The target is RNase H from Pontibacillus.

Target sequence: MTNHEQIKDEIYALETKLLKPEIRASRDELDQLIADDFWEFGSSGESFGKENVLERLPKVKRAEGFSVSDFDARLLASDVVLTTFKTYKASKDQHALRSSIWKKNNGHWQMTFHQGTLIVQ

Starting binder sequence: QSISIEELKAAFLENQEYGYIGMDSKEFKAAELFEKVYENSEGGVENEKVRRALEKYEKSGDPEDLEALIEALEEILEELEAENEKKKKQ

Predicted starting complex, target first:
């Protein structure tokens, strides 16, 4: 197994970990996975930083709603990975194309950017 | 049949798009209002206005319908808080 393949498997595990309800409900787990400089562009046109995630996501109980397909990871640098993937949210019958940037900070991979593009049918 | 605020809160939370991990401010405000109404009523109050507003927003996705839902939630919360204040004075 190449070093690239090991990193891709590790990042896949982290990306799917973020989708687990128990992780999304835990401020401590989110704090470990999300970089301090994190930024997300939301579908409403609002942008979100790390504090939005930590303040709001754990307060909202919901079932796991995302499944992942077409996952790919590219090393942009030894400590920077770009992911691209597709998600499906069954509750809304909604597909999206997504990208995340993961950066290695103090030996740990953290998400520093996310953007999703809804697939309109 | 009537649907409780607890059931309406659950329906709202399960069907809202919150982005990937960030959460829209107006959708979060609606979620907070649902929780406050639930707490002030112990989850038992039924409210037809909230039900109709939620159903309309879930069908349309329009910002105006989300605002109407927020307004309906604010109205019932004010009523519940006023009732609770009267009980404290007795």
């Amino acid at each position: 197994m190449t070093n690239h393949e090991q990193i891709k498997d590790e990042i896949y595990a982290l990306e799917t970990k973020l989708l687990k309800p128990e992780i999304r409900a835990s401020r401590d787990e989110l704090d470990q996975l999300i970089a301090d400089d994190f930024w997300e562009f939301g579908s409403s046109g609002e942008s979100f930083g790390k504090e939005n995630v930590l303040e709001r996501l754990p307060k909202v109980k919901r079932a796991e709603g995302f499944s992942v397909s077409d996952f790919d990871a590219r090393l942009l640098a030894s400590d920077v990975v770009l992911t691209t993937f597709k998600t499906y949210k069954a509750s809304k019958d909604q597909h999206a194309l997504r990208s995340s940037i993961w950066k290695k900070n103090n030996g740990h991979w953290q998400m520093t950017f996310h953007q999703g593009t809804l697939i309109v049918q | 049949q009537s649907i409780s605020i607890e059931e309406l809160k659950a329906a709202f939370l399960e069907n809202q798009e919150y982005g990937y991990i960030g959460m829209d401010s107006k959708e979060f405000k609606a979620a907070e209002l649902f929780e406050k109404v639930y707490e002030n009523s112990e989850g038992g109050v039924e409210n037809e206005k909230v039900r109709r507003a939620l159903e309309k927003y879930e069908k349309s996705g329009d910002p105006e319908d989300l605002e109407a839902l927020i307004e309906a939630l604010e109205e019932i919360l004010e009523e519940l808080e006023a009732e609770n204040e009267k009980k404290k004075k007795q």

All structures and outcomes here are computed predictions; none comes from a measurement.

## Mutant 1

True or false: the binder mutant Glu14Ala/Met23Ile/Ser25Pro is predicted to outperform the starting design in binding the target. False, it would underperform. Binder Met23 lay against target Arg56, Leu57 and Val60, and binder Ser25 hydrogen-bonded to target Glu46 and Arg56. Proline has neither serine's hydroxyl nor a backbone NH, a plausible cost, but the mutant cannot be placed reliably. The start remains the parent sequence, the best design so far, from which each mutant is made.

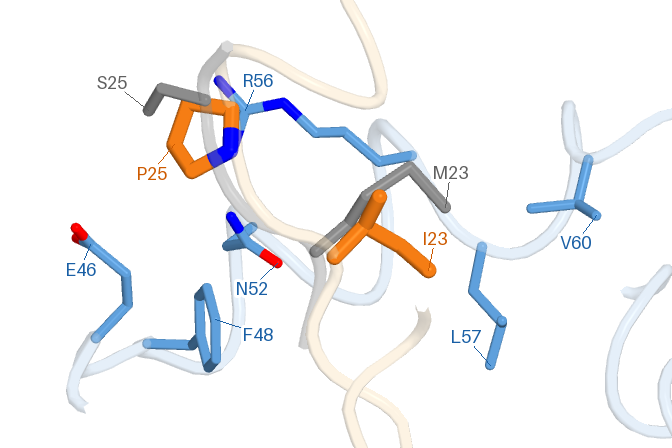
Met23Ile and Ser25Pro near target Glu46, Arg56 and Val60, with old side chains gray, new ones orange and target residues blue. Here and below, any dashes link polar atoms that lie close in one sampled model; the text goes by what most predictions agree on, which may be fewer bonds.

## Mutant 2

Relative to the parent sequence, would Leu13Lys/Tyr20Leu be expected to raise or lower binding? Lower it, most likely. Binder Leu13 only grazed the target, whereas binder Tyr20 nestled among target Leu19, Phe85, Arg98, Met111 and His114 and hydrogen-bonded to target Glu15. Losing the tyrosine is the likelier cause, though no dependable complex emerges.

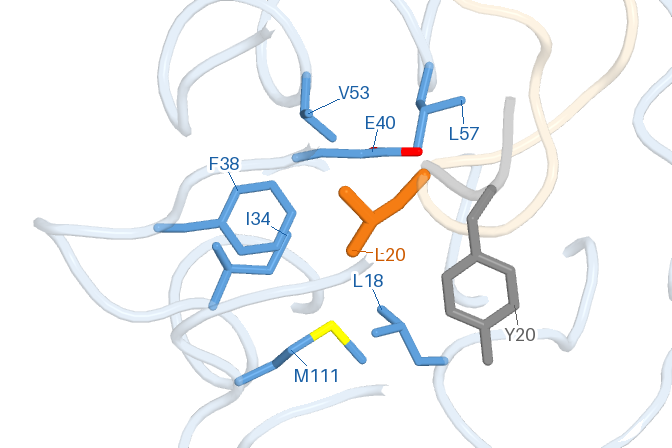
Tyr20Leu with target Ile34, Phe38 and Met111.

## Mutant 3

If we make Glu14Ile/Gly22Met/Phe28Gln, do we lose predicted affinity? Yes, it falls sharply. Binder Gly22 made a backbone hydrogen bond to target Glu40, and binder Phe28 covered target Arg56, Lys59 and Val60. Methionine may crowd the first site and glutamine may cover the second poorly, but the new contacts are uncertain.

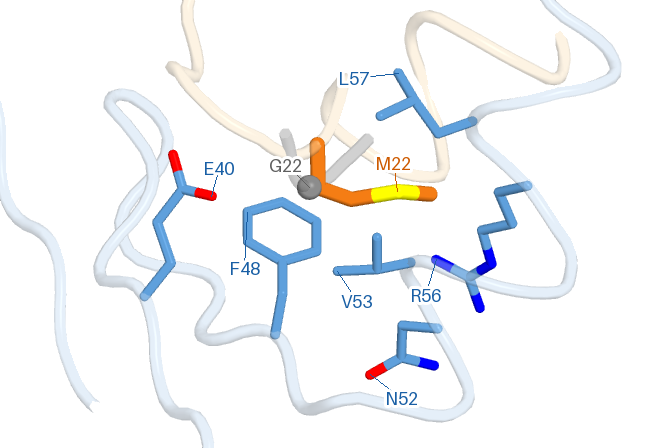
Gly22Met near target Glu40 and Phe48.

## Mutant 4

Would Met23Ile/Asp24Phe/Phe28Gly be a gain or a loss for modelled binding? A large loss. Replacing binder Asp24 removes a like charge near target Glu46, but also a hydrogen bond to target Ser44, while glycine strips away the binder's Phe28 ring. The mutant finds no clear placement, and no single swap can be blamed.

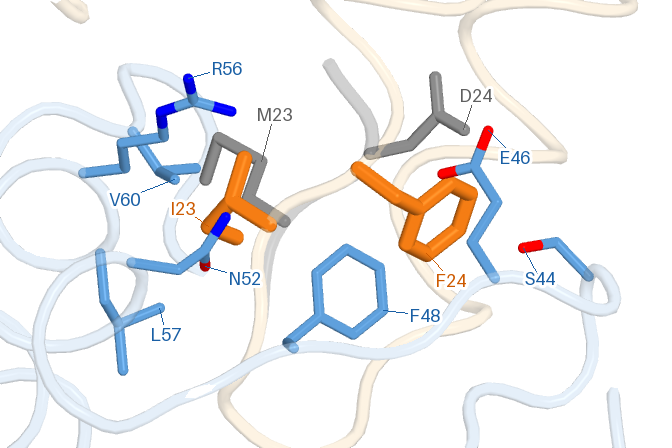
Met23Ile and Asp24Phe near target Ser44, Glu46 and Arg56.

## Mutant 5

Should I expect Tyr20Val/Gly22Glu to leave binding intact, or change it? Expect a change, much for the worse. Valine lacks the reach and hydroxyl of binder Tyr20, and glutamate at binder position 22 would bring a negative charge beside target Glu40. Both explanations are inferences, since the mutant's position is unresolved.

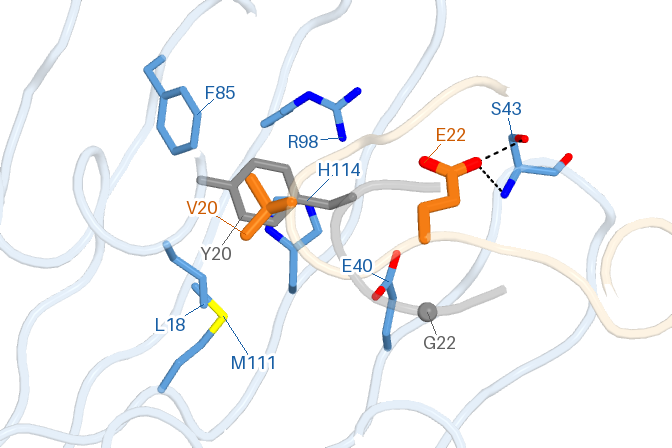
Tyr20Val and Gly22Glu near target Glu40, Phe85 and Arg98.

## Mutant 6

True or false: Phe28Gln is predicted to bind better than the parent sequence. False, it would do worse. This lone swap isolates the ring on the binder's second helix. Although no trustworthy complex results, a polar amide probably cannot match phenylalanine against target Val60 and the hydrocarbon stems of target Arg56 and Lys59.

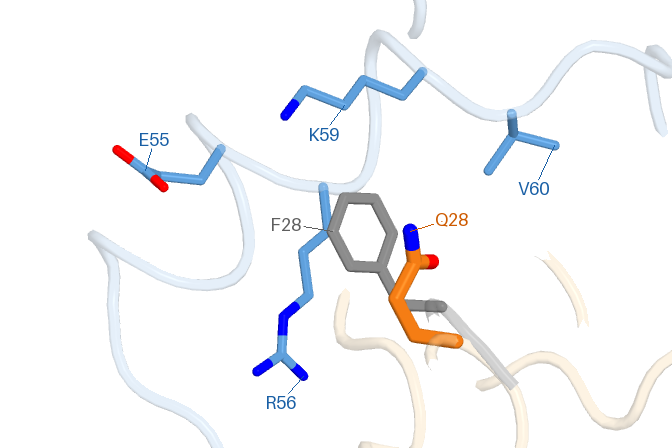
Phe28Gln beside target Arg56, Lys59 and Val60.

## Mutant 7

Compared with the parent sequence, would Tyr20Phe be expected to raise or lower binding? Lower it, and by a lot. Only the hydroxyl goes, yet the binder loses its well-defined placement, suggesting that the hydrogen bond to target Glu15 matters. Leucine and valine also lack that group, though the contacts do not explain why the leucine mutant suffers less.

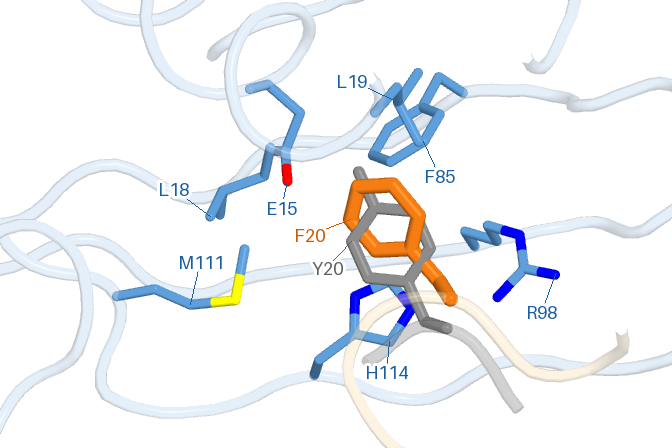
Tyr20Phe among target Glu15, Phe85 and His114.

## Mutant 8

If we make Leu13Val/Met23Phe/Phe28Lys, do we lose computed affinity? Yes, it drops steeply. Binder Met23 and Phe28 shared the target surface around Arg56 and Val60. A rigid ring may fit worse than methionine, and the new lysine would face positively charged target Arg56 and Lys59. Without a reliable structure, these remain possibilities.

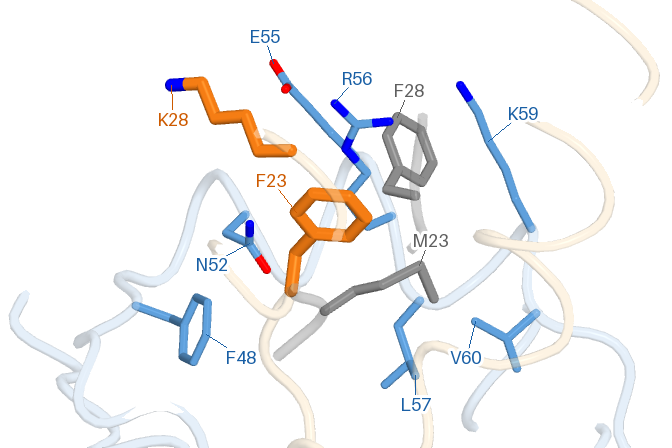
Met23Phe and Phe28Lys near target Arg56, Lys59 and Val60.

## Mutant 9

Would Leu13Tyr/Ile21Val/Phe28Ala be a gain or a loss for predicted binding? A loss. Binder Ile21 occupied a hydrophobic pocket formed by target Ile34, Phe38, Val53 and Leu57. Valine and alanine both offer less nonpolar surface than the residues they replace, which probably hurts, although how this mutant sits is unclear.

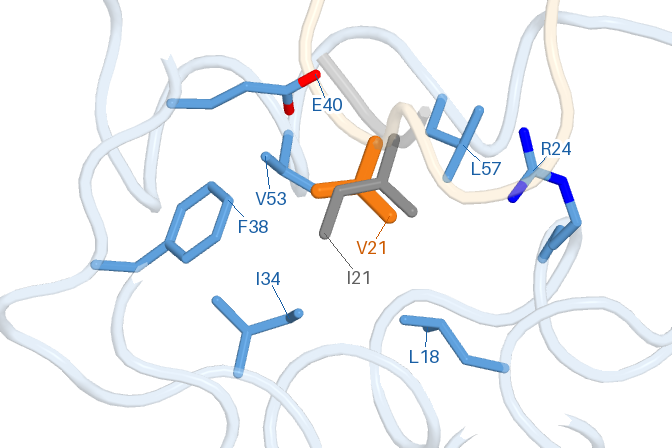
Ile21Val among target Ile34, Phe38, Val53 and Leu57.

## Mutant 10

Should I expect Gln16Met/Tyr18Asn/Glu32Gln to leave binding intact, or change it? Expect a change for the better. Binder Met16 keeps the backbone hydrogen bond to target Lys89 and adds nonpolar contact with target Val60. Binder Tyr18 rested on target Val60 and Arg62, whereas asparagine only brushes target Arg62 and Lys89. Binder position 32 has no lasting contact either way. Methionine may supply the gain, but it is not tested alone. All three swaps enter the parent sequence.

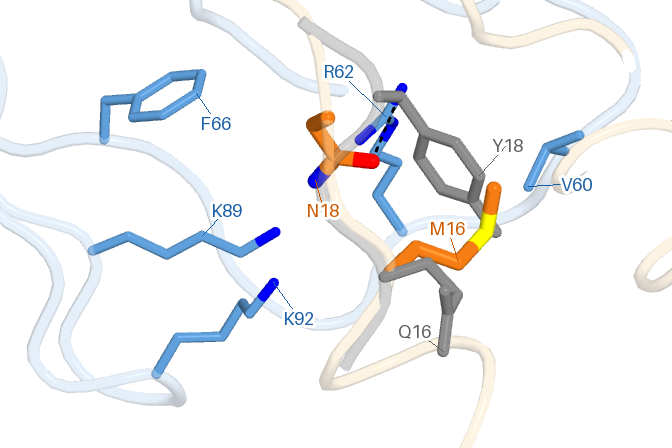
Gln16Met and Tyr18Asn near target Val60, Arg62 and Lys89.

## Mutant 11

True or false: Ile21Val/Gly22Thr would beat the new parent sequence in modelled binding. False, it would fall far short. Valine would fill less of the target pocket around Ile34 and Phe38, and branched threonine may disturb the backbone bond from binder position 22 to target Glu40. The predicted complex is too uncertain to confirm either.

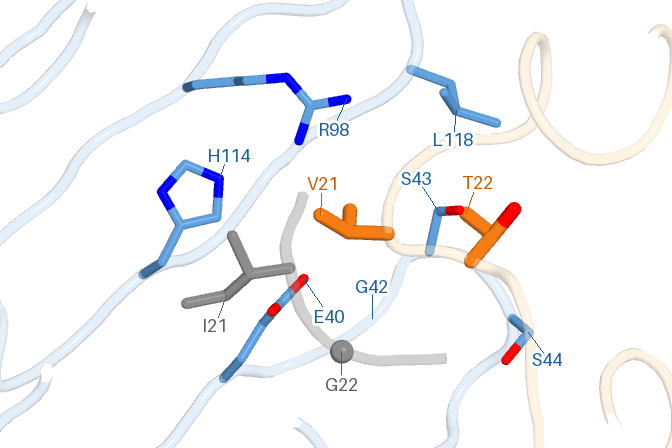
Ile21Val and Gly22Thr, laid onto the earlier design's pose, near target Glu40, Gly42 and Ser43.

## Mutant 12

Relative to the parent sequence, would Glu14Lys/Phe28Trp be expected to raise or lower binding? Lower it greatly, most likely. Binder Glu14 touched target Ser91 and sat near target Glu64, so lysine looks electrostatically reasonable, and tryptophan keeps binder position 28 aromatic. The larger ring may fit poorly, but no firm placement emerges and the old contacts do not settle the cause.

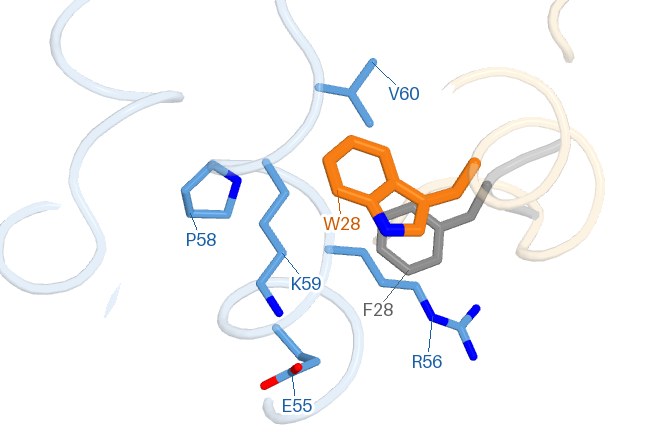
Phe28Trp, laid onto the earlier design's pose, beside target Arg56, Lys59 and Val60.

## Mutant 13

If we make Met16Tyr/Glu17Asn/Ser25Arg, do we lose predicted affinity? Yes, a great deal. Binder Glu17 formed a salt bridge with target Lys92, which neutral asparagine cannot keep. At binder position 25, arginine would put a long, positive side chain where a small hydroxyl linked target Glu46 and Arg56. Either could contribute; the new contacts cannot be assigned.

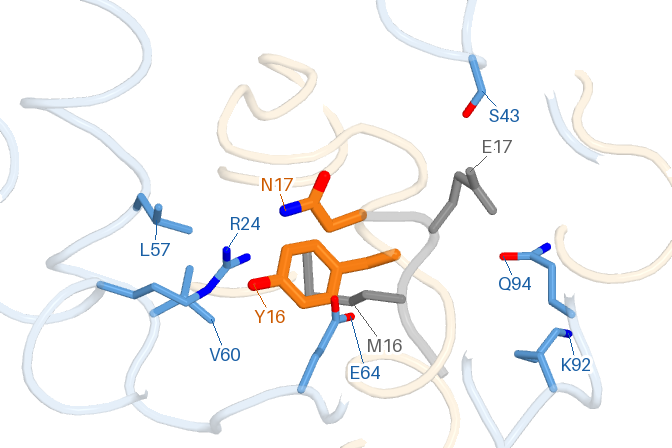
Met16Tyr and Glu17Asn near target Val60, Lys92 and Gln94.

## Mutant 14

Would Gly19Asn/Ile21Leu be a gain or a loss for computed binding? A gain. Binder Gly19 hardly met the target, but asparagine hydrogen-bonds to the backbone of target Ser43 and Ser44, bonds to the latter's side chain and leans on target Phe48. Binder Leu21 stays in the hydrophobic pocket, though without touching target Leu57. Nearby, binder Asn18 gains contact with target Phe66, and binder Met16 shifts from target Val60 to Arg62. The new hydrogen bonds are the likeliest benefit, but the swaps are tested together. Both join the parent sequence.

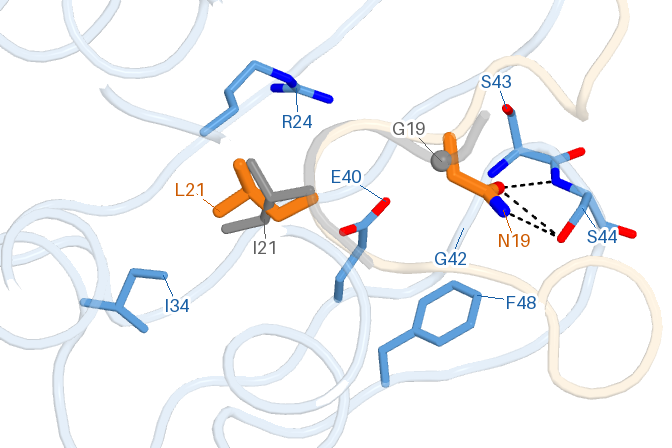
Gly19Asn and Ile21Leu near target Ile34, Ser43, Ser44 and Phe48.

## Mutant 15

Should I expect Leu13Met/Asn18Tyr/Leu21Tyr to leave binding intact, or change it? Expect a large change for the worse. In the parent sequence, binder Asn18 hydrogen-bonds to target Ser43, Gln94 and Arg98; tyrosine merely rests against Gln94. Binder Tyr21 leaves target Ile34 and reaches target Met111 and His114, while binder Tyr20 loses both target Met111 and its bond to target Glu15. The added rings seem to disrupt the loop's fit, including that of an unchanged neighbor.

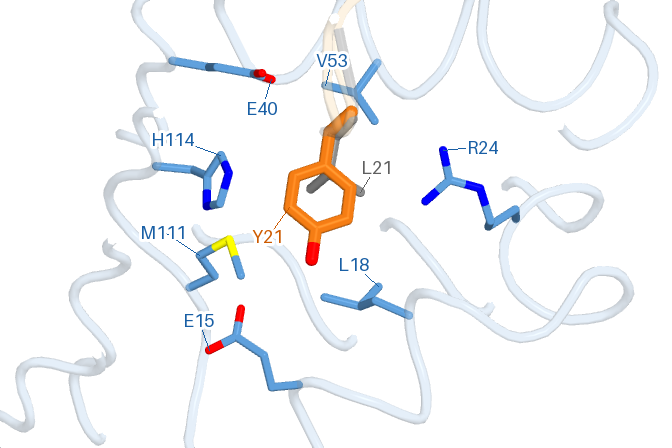
Leu21Tyr near target Glu15, Met111 and His114.

## Mutant 16

True or false: Gly22Phe is predicted to bind better than the parent sequence. False, it would do far worse. The backbone bond to target Glu40 survives, and the ring adds contact with target Glu40, Gly42 and Phe48. However, binder Asn19 loses target Phe48, and binder Asn18 loses its backbone bond to target Ser43. A side chain here apparently unsettles the loop, consistent with the poor mutants carrying methionine, glutamate or threonine.

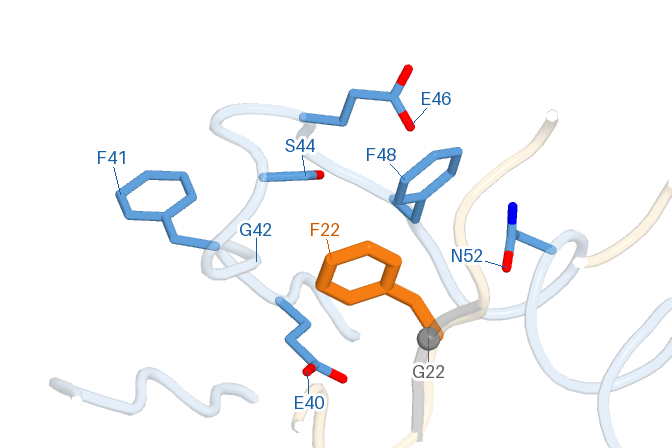
Gly22Phe beside target Glu40, Gly42 and Phe48.

## Mutant 17

Relative to the parent sequence, would Met23Ile be expected to raise or lower binding? Raise it, most likely. Isoleucine keeps methionine's contacts with target Arg56, Leu57 and Val60 but drops a backbone bond to target Asn52. Binder Met16 regains target Val60 as binder Ala31 leaves it. The compact, branched side chain may suit this shared patch, though the contacts offer only a partial explanation. Mutants 1 and 4 also carried this swap, so their other swaps or their older loop may have masked its value. It joins the parent sequence.

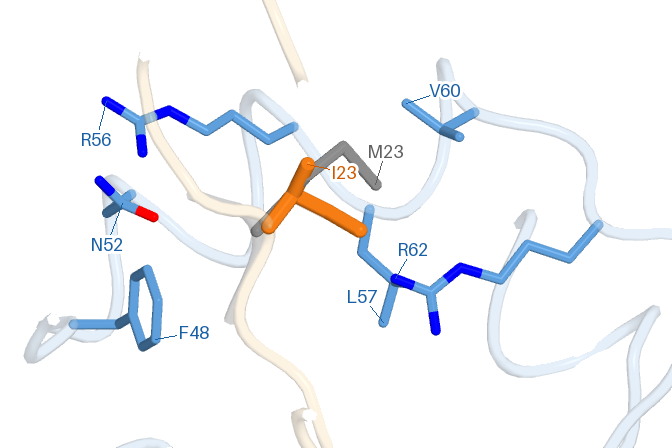
Met23Ile beside target Arg56, Leu57 and Val60.

## Mutant 18

If we make Leu13Tyr/Glu14Ala/Lys29Glu, do we lose modelled affinity? No, it stays about the same. Binder Tyr13 lies against target Val60, Lys61 and Arg62, which leucine only skimmed. Binder Ala14 retains the backbone bond to target Ser91, which needs no glutamate side chain, and binder position 29 makes no steady contact. Binder Met16 loses a backbone bond to target Lys92, perhaps offsetting the added packing. The parent sequence stays as it is.

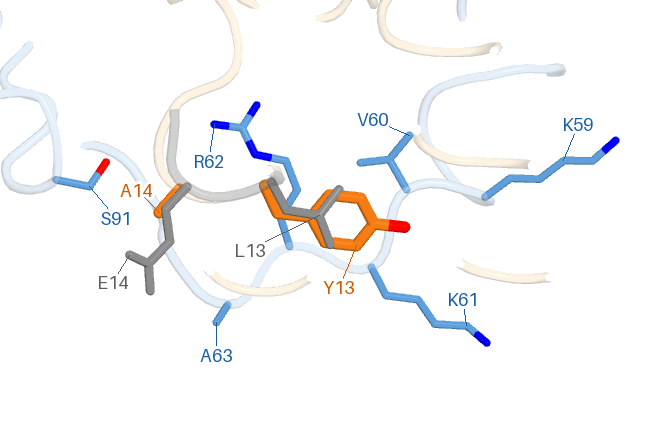
Leu13Tyr and Glu14Ala near target Val60, Lys61, Arg62 and Ser91.

## Mutant 19

Would Leu13Tyr/Gly61Glu be a gain or a loss for predicted binding? Neither one. Binder Tyr13 meets target Val60 and Lys61, and binder Glu61 forms a salt bridge with target Lys92 where glycine had no lasting contact. Binder Met16 again loses its bond to that lysine. This may be an even trade, and exposed salt bridges often add little because water competes for the charges. Neither swap is kept.

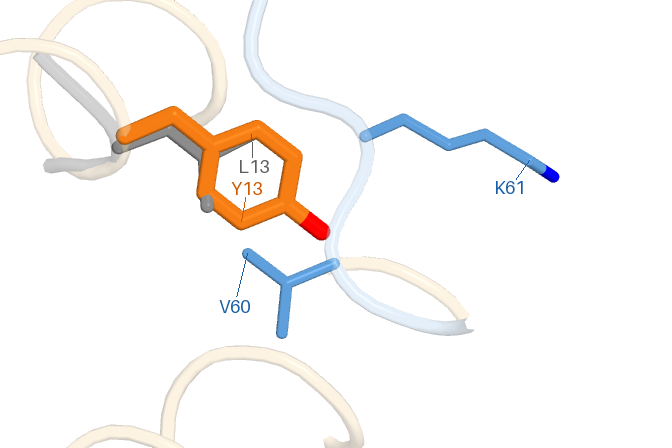
Leu13Tyr beside target Val60 and Lys61.

## The resulting design

The best design is mutant 17, predicted to bind far better than the start and modelled with a confident interface. It carries Gln16Met/Tyr18Asn/Gly19Asn/Ile21Leu/Met23Ile/Glu32Gln.

Final binder sequence: QSISIEELKAAFLENMENNYLGIDSKEFKAAQLFEKVYENSEGGVENEKVRRALEKYEKSGDPEDLEALIEALEEILEELEAENEKKKKQ

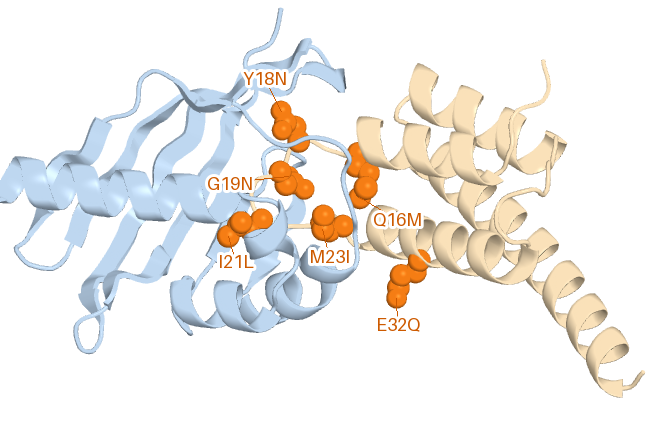
The whole final complex, with the target pale blue, the binder pale orange and side chains that differ from the start as orange spheres.

## What does this target want from a binder?

The predictions favor a closely fitted loop with tyrosine at binder position 20, its hydroxyl reaching target Glu15, and glycine at binder position 22, beside target Glu40. They also favor binder Ile23 and Phe28 as nonpolar cover for target Arg56 and Val60. Single swaps support each of these choices.

Combined swaps suggest asparagines at binder positions 18 and 19 for the polar surface of target Ser43, Ser44, Gln94 and Arg98. They also point to binder Leu21 for the pocket at target Ile34 and Phe38, binder Met16 for target Val60, and the small hydroxyl of binder Ser25 for target Glu46 and Arg56.

On the binder, the predictions argue against removing the Tyr20 hydroxyl, adding a side chain at 22, making 28 polar and, less certainly, putting large rings at 18 and 21. Extra contacts from binder positions 13 and 61 bring no clear predicted gain, and new contacts are best avoided when they cost the loop its hydrogen bonds.